# Substitutions in a nanobody against a globin-sensor protein

The target is a globin-sensor domain-containing protein from Pontibacillus.

Target sequence: MFTTMMKDETIQHVYSSFLEKYPKLLSIYDQEKLEHIRQDTLYHIEHLEAASEFRMDSIFFDYVKWTDSVLSSRGIKTELLIDCFTWIKEIMHIYKQHNKDQGYYTYLLDEGITILNSKVISEKSQ

Starting nanobody, numbered sequentially rather than by an antibody scheme: QVQLVESGGGLVQPGRSLRLSCAASGYDYPVVYMAWYRQAPGKQRELVASIRLFRGPKYADSVKGRFTISRDNGKNTVYLQMNSLKPEDTAVYYCNVNFGKYWGQGTQVTVSS

Computed backbone of the complex, before any changes:
Amino acid sequence: MFTTMMKDETIQHVYSSFLEKYPKLLSIYDQEKLEHIRQDTLYHIEHLEAASEFRMDSIFFDYVKWTDSVLSSRGIKTELLIDCFTWIKEIMHIYKQHNKDQGYYTYLLDEGITILNSKVISEKSQ
Amino acid sequence: QVQLVESGGGLVQPGRSLRLSCAASGYDYPVVYMAWYRQAPGKQRELVASIRLFRGPKYADSVKGRFTISRDNGKNTVYLQMNSLKPEDTAVYYCNVNFGKYWGQGTQVTVSS
């Protein structure tokens, strides 16, 4: 499980990483939309935790498909969600010795990225 | 229960060097983001340098080439090596961790003849 401190650090790491990779977001998005980046990151973490608690991978994988569908319908590219998961996975490495579920979260994130990449590849073939 | 302990400030002549350090306690793992800010009298607090795991260091333009930020992950300690100090570097220097969430009390750096 993520501690409150781990959640906060993960959210801030993802948020900062978006602004570094996509600096124009600060000029395009108002504060409400920028806060959605943090809120969405929290939802991703909560679904990882739920999947771990109930030992049900489908909790996370169905969530991944659903959240990508919602974000895509609002014009948010699937690649941004892949970036988010990549950065969550990146920070999981520093929690390895302090979270027994870290390996399982990494697995869920890897498979989630695979699902999303398969969609991106399929859409480009059309 | 996150605590930041800063050291290394002082009074020095122009052209000299100082090394600041800040140890963060309350973490069982490496701190993701560590930074130095400074505030001169009558000015707004400004970023001097930051260092984040998985990323390279970043510097304010006014200190590039003179200041070097580094970290010891085992001790959760961030350092600022300040070379070629100028009077305009005079400020209170603040340690920051976790993207603005935790701040040290500050250490005074005075560069004066």

All structures and outcomes here are computed predictions, and none has been measured in a lab.

## Trial 1: D28E

Binder Asp28, in CDR1, rests against target His98 and shares a backbone hydrogen bond with it. What happens when it becomes glutamate?

Prediction: The substitution is predicted to be neutral, and the starting design remains the baseline. Glu28 no longer rests against His98 but keeps the backbone bond, which probably depends little on side-chain length.

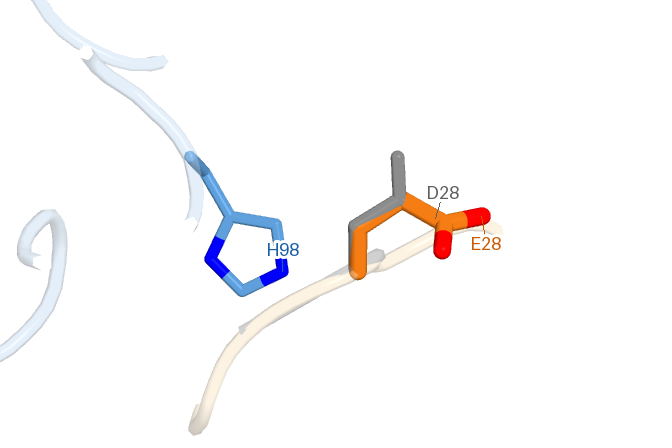
D28E beside target His98, with the old side chain in gray, the new one in orange and the target in blue. Only one of the repeated predictions is pictured each time, with dashes for its possible hydrogen bonds; the text follows the consensus of the predictions, so the two can differ.

## Trial 2: R52N

In CDR2, binder Arg52 touches target Ser16 and forms a salt bridge with Glu20. How does a short, uncharged asparagine compare?

Prediction: Computed binding is about the same, so Arg52 stays. Asn52 has no stable target contact, and several contacts shift elsewhere. Binder Arg55 and Lys58 also pair with target Glu20, which may make a third positive charge dispensable.

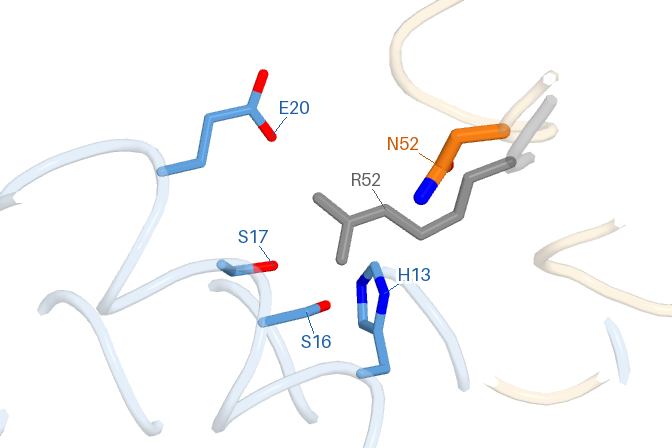
R52N with target His13, Ser16, Ser17 and Glu20.

## Trial 3: K101Y

Binder Lys101, in CDR3, forms a salt bridge with target Asp8. What does tyrosine do in its place?

Prediction: The result is a large predicted loss, and Lys101 is retained. The nanobody can no longer be placed reliably on the target. Tyrosine lacks a positive charge, so the pairing with Asp8 may be an important anchor.

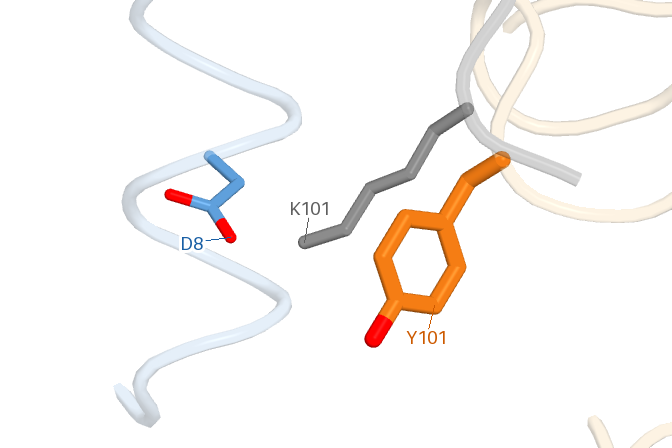
K101Y with target Asp8.

## Trial 4: V31I

Binder Val31 sits in CDR1 without a lasting target contact. Does isoleucine, one carbon larger, make a difference?

Prediction: Computed binding hardly moves, and the baseline is unchanged. Ile31 only grazes target Glu9, probably burying too little surface to matter.

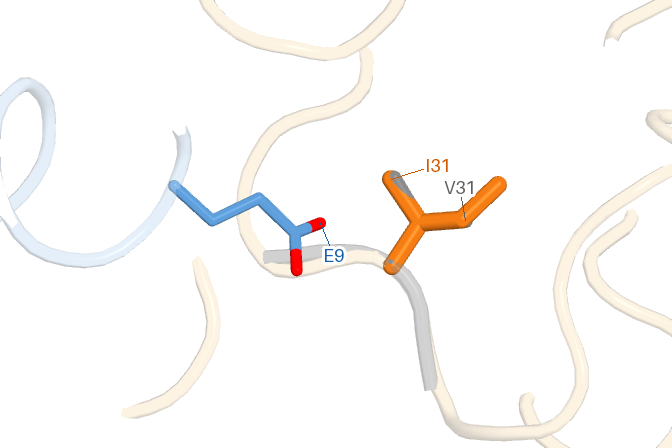
V31I with target Glu9.

## Trial 5: N98K

Binder Asn98, in CDR3, hydrogen-bonds to target Asp8. What follows from putting lysine beside this acidic residue?

Prediction: The substitution is computed to be strongly unfavorable and is dropped. No dependable model of the complex emerges, so contacts cannot explain the loss. Lysine may fit this position poorly despite its complementary charge.

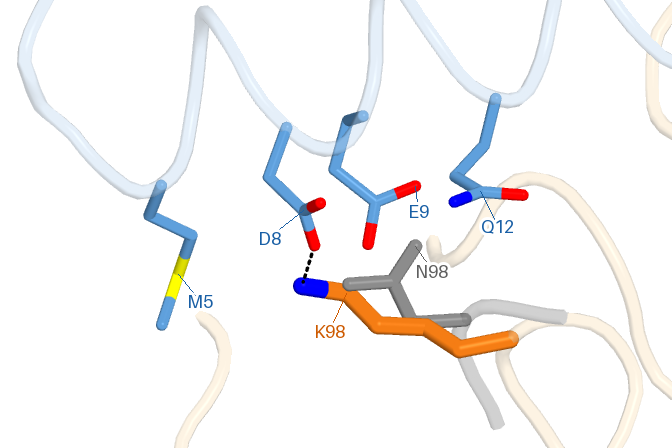
N98K with target Met5, Asp8, Glu9 and Gln12.

## Trial 6: L53I

Binder Leu53, in CDR2, lies against Ile94 on a target helix. What is the effect of its isomer, isoleucine?

Prediction: Computed binding goes up, and L53I enters the baseline. Ile53 still meets target Ile94, while binder Phe54 loses contact with target Ile91. Branching nearer the backbone may suit this hydrophobic spot, but the contacts alone do not explain the gain.

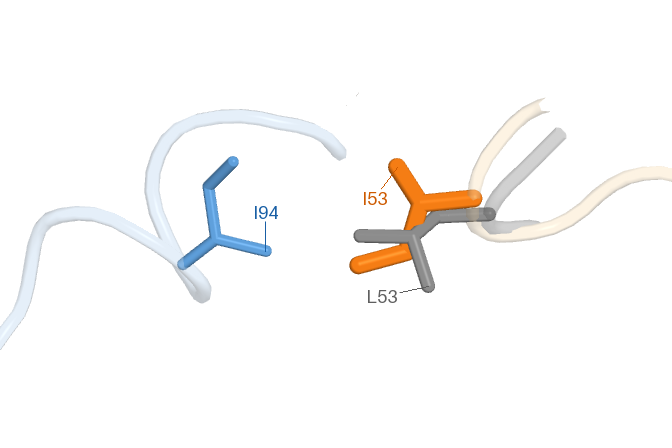
L53I with target Ile94.

## Trial 7: D28E+Y29F+V31P

In the baseline's CDR1, Asp28 contacts target His98, and Val31 has no steady partner. Binder Tyr29 touches target Met6, Glu9, Ile94, Tyr95 and His98, hydrogen-bonding to Glu9. How does the loop fare with Glu28, Phe29 and Pro31?

Prediction: The combination is predicted to be beneficial, and all three substitutions carry forward. Glu28 keeps the backbone bond to target His98, hydrogen-bonds to Thr3 and touches Met5. Phe29 gives up the hydrogen bond to Glu9 but adds Met5 to its neighbors, and Pro31 brushes Glu9. That target glutamate also gains contact with binder Tyr27 and a backbone hydrogen bond with binder Val32. Broader packing and a stiffer loop may both help, though no single substitution can take the credit.

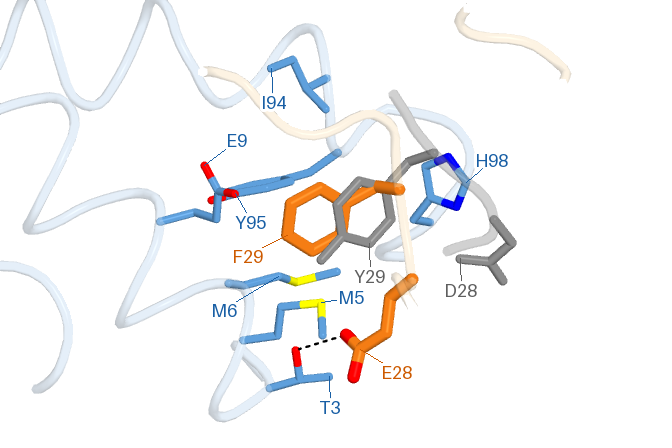
Y29F and D28E with target Thr3, Met5, Met6, Glu9, Ile94, Tyr95 and His98.

## Trial 8: Y27R+F29H+V32H

Binder Tyr27 contacts target Met5 and Glu9, binder Phe29 occupies the patch around Met6 and Tyr95, and binder Val32 meets Glu9 and Ile91. What if these CDR1 residues become arginine, histidine and histidine?

Prediction: Computed binding goes down sharply, and the baseline stands. The model finds no convincing bound arrangement. Three more polar side chains plausibly undermine the hydrophobic packing, but their effects cannot be separated.

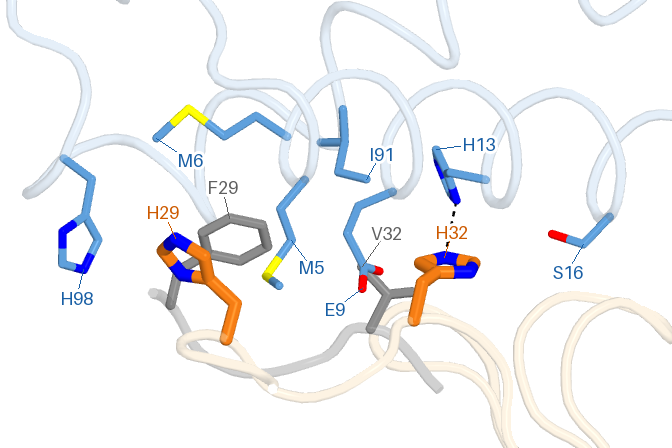
F29H and V32H with target Met5, Met6, Glu9, His13, Ser16, Ile91 and His98.

## Trial 9: Y33R

Binder Tyr33, in CDR1, makes no consistent contact with the target. What does arginine do here?

Prediction: It is predicted to be deleterious, so Tyr33 stays. Arg33 has no consistent contact either, leaving the loss unexplained at the interface. Perhaps the aromatic ring supports the nanobody's own loops.

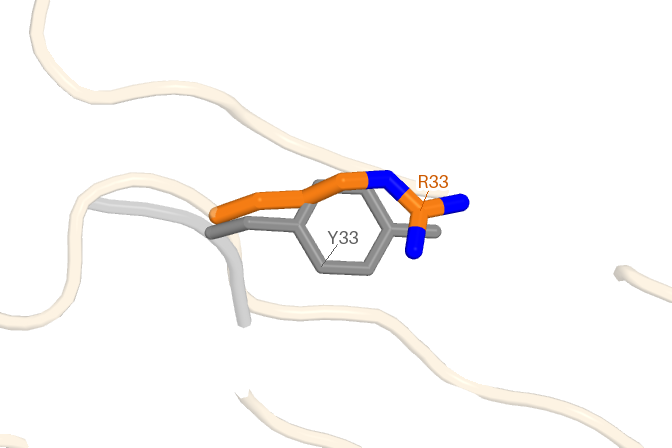
Y33R, with no target residue near enough to be drawn.

## Trial 10: F29N+R52N+N98F

Binder Phe29 sits among target Met5, Met6, Glu9, Ile94, Tyr95 and His98. Binder Arg52 bonds with target Ser16 and Glu20, and binder Asn98 with Asp8. How do Asn29, Asn52 and Phe98 compare?

Prediction: Together they give a predicted loss and are set aside. Asn29 hydrogen-bonds to target Glu9 and packs only against Tyr95, Asn52 skims His13, and Phe98 trades the Asp8 bond for contact with Met5 and Glu9. Since R52N alone is neutral in trial 2, positions 29 and 98 are the likelier causes.

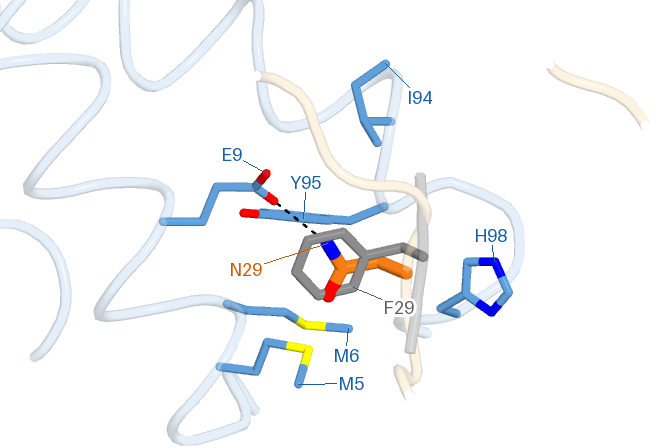
F29N with target Met5, Met6, Glu9, Ile94, Tyr95 and His98.

## Trial 11: F29M+F54Y+N98R

Binder Phe54, in CDR2, lies against target His13, Glu90, Ile91 and Ile94. What happens if it becomes tyrosine, while methionine replaces binder Phe29 in its patch and arginine replaces binder Asn98 beside target Asp8?

Prediction: The set is computed to be highly unfavorable and is discarded. Met29 loses target Glu9 and Ile94, and Tyr54 loses His13 and Ile91. Arg98 forms salt bridges with target Asp8 and Glu9, but binder Lys101 loses its own bridge to Asp8. The new charge pairs apparently cannot offset the thinner packing and that lost bridge.

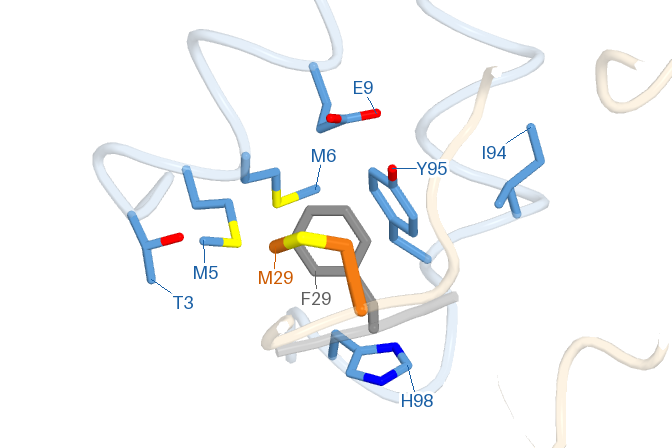
F29M with target Thr3, Met5, Met6, Glu9, Ile94, Tyr95 and His98.

## Trial 12: E28Q+F29W+F99M

Binder Glu28 contacts target Thr3, Met5 and His98, next to the patch holding binder Phe29. In CDR3, Phe99 rests on target Gln12 and Ser16. What comes of changing them to glutamine, tryptophan and methionine?

Prediction: Computed binding goes down, and none is kept. Gln28 retains only the backbone bond to target His98, Trp29 loses Glu9, and Met99 loses Ser16. Binder Phe54 also parts from target His13 and Ile91, suggesting that the combination disturbs the fit beyond the substituted sites.

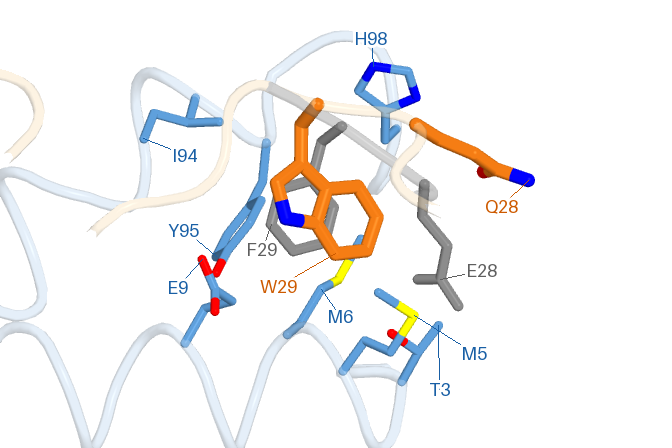
F29W and E28Q with target Thr3, Met5, Met6, Glu9, Ile94, Tyr95 and His98.

## Trial 13: F29T+K58R+N98Y

Binder Lys58, in CDR2, pairs with target Glu20, while binder Phe29 fills the patch around Met6 and binder Asn98 bonds to Asp8. How does a design with Thr29, Arg58 and Tyr98 fare?

Prediction: A large predicted loss leaves the baseline in place. Arg58 preserves the salt bridge, but Thr29 reaches only target Met6, Tyr95 and His98. Tyr98 drops the Asp8 bond and lies on target Met5 and Glu9, both of which binder Tyr27 loses. Too little bulk at position 29 and too much at 98 may unseat CDR1.

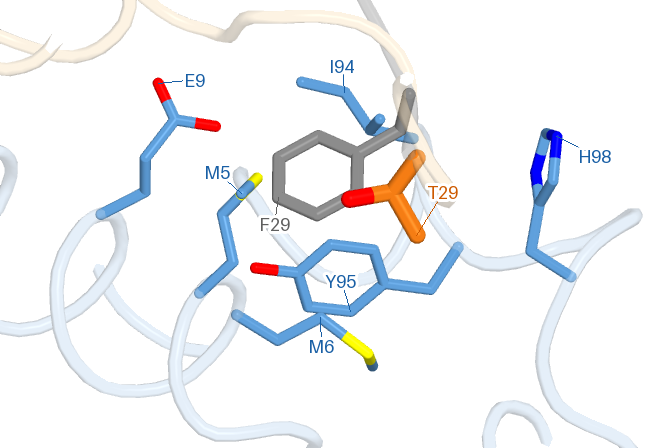
F29T with target Met5, Met6, Glu9, Ile94, Tyr95 and His98.

## Trial 14: Y27I+R52Q+K101N

Binder Tyr27 contacts target Met5 and Glu9, binder Arg52 bonds with Ser16 and Glu20, and binder Lys101 pairs with Asp8. What if they become isoleucine, glutamine and asparagine?

Prediction: The trio is predicted to be severely deleterious and is not adopted. The nanobody's placement becomes too uncertain to assign contacts. Losing Lys101 is a plausible cause, as in trial 3, though the other substitutions may contribute.

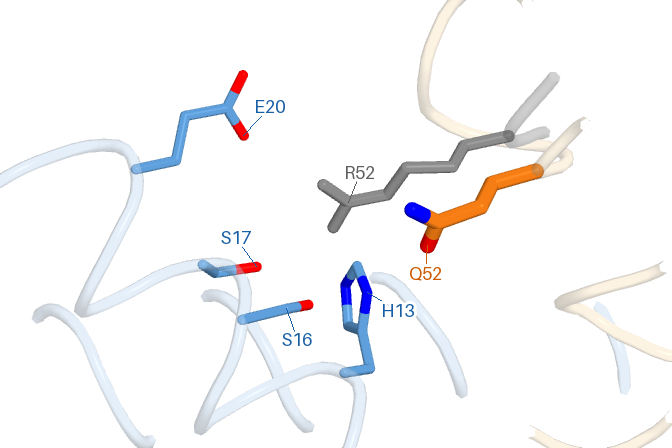
R52Q with target His13, Ser16, Ser17 and Glu20.

## Trial 15: R52N

Binder Arg52 hydrogen-bonds to target Ser16 and forms a salt bridge with Glu20. What does asparagine do on a baseline carrying D28E+Y29F+V31P+L53I?

Prediction: This time it brings a predicted gain and joins the baseline. Asn52 makes no lasting target contact, so no new bond accounts for the result. It may ease crowding of positive charges near binder Arg55 and Lys58. Given the neutral result in trial 2, any such benefit seems to depend on the surrounding substitutions.

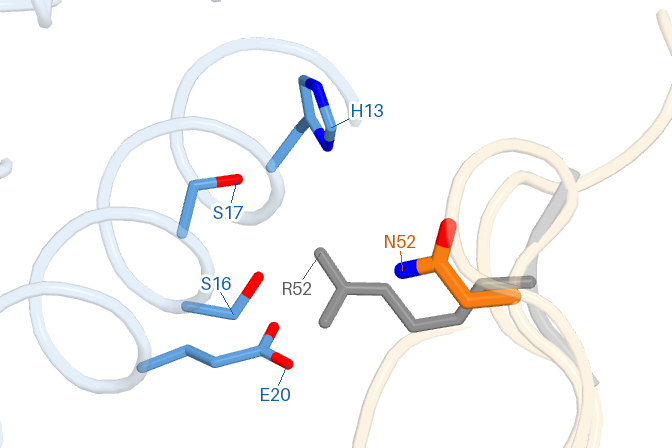
R52N with target His13, Ser16, Ser17 and Glu20.

## Trial 16: G26I+E28L+F99V

Binder Gly26, in CDR1, just reaches target Met5. Binder Glu28 contacts target Thr3, Met5 and His98, and binder Phe99 covers Gln12 and Ser16. What is the effect of Ile26, Leu28 and Val99?

Prediction: Computed binding falls steeply, and the baseline holds. Ile26 finds no stable partner, Leu28 keeps only the backbone bond to target His98, and Val99 touches only Gln12. Lost contacts at positions 28 and 99 may be responsible, as may the loss of glycine's flexibility.

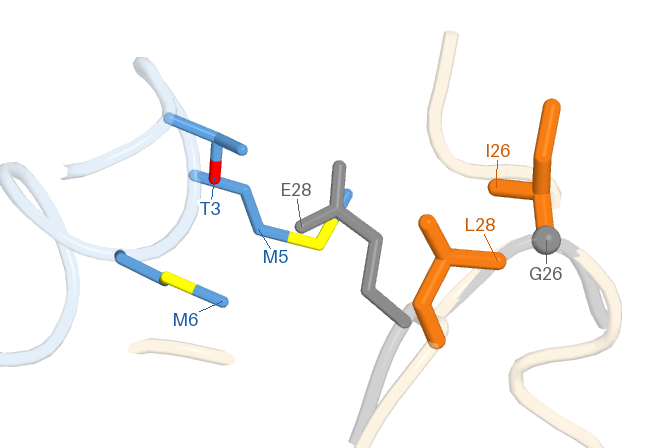
E28L and G26I with target Thr3, Met5 and Met6.

## Final design: D28E+Y29F+V31P+R52N+L53I

The best design is the baseline from trial 15, with a large predicted gain over the start and a confidently modelled interface.

Final sequence: QVQLVESGGGLVQPGRSLRLSCAASGYEFPPVYMAWYRQAPGKQRELVASINIFRGPKYADSVKGRFTISRDNGKNTVYLQMNSLKPEDTAVYYCNVNFGKYWGQGTQVTVSS

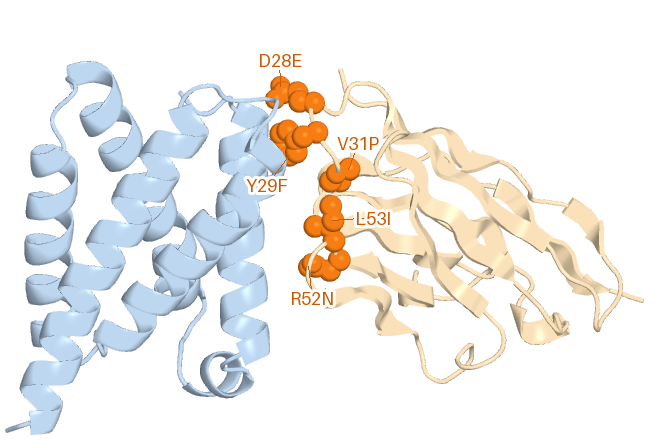
The final complex, with the target in pale blue, the binder in pale orange and side chains that differ from the start as orange spheres.

## What does this target want from a binder?

In CDR1, the predictions favor Phe29 in the largely hydrophobic patch of target Met5, Met6, Ile94, Tyr95 and His98. Beside it, binder Glu28 reaches target Thr3, while binder Tyr27 and Val32 engage Glu9. Designs with smaller, more polar or bulkier replacements for Phe29 all show predicted losses, though each carries other substitutions too.

In CDR2, they favor hydrophobic Ile53 and Phe54 against target Ile94. Positive Arg55 pairs with target Glu20 and Glu90, and Lys58 with Glu20. With the other substitutions in place, a small, uncharged asparagine is preferred to arginine at binder position 52.

In CDR3, they favor positive Lys101 opposite target Asp8, aromatic Phe99 over Gln12 and Ser16, and compact Asn98, which bonds to Asp8 in earlier baselines and rests on Gln12 in the final design.

The clearest predicted hazards, each tested alone, are K101Y, N98K and Y33R. Large side chains at binder position 98 accompany a predicted loss whenever tried, even when they add salt bridges, so a nearby acidic residue is not reason enough to add a positive charge.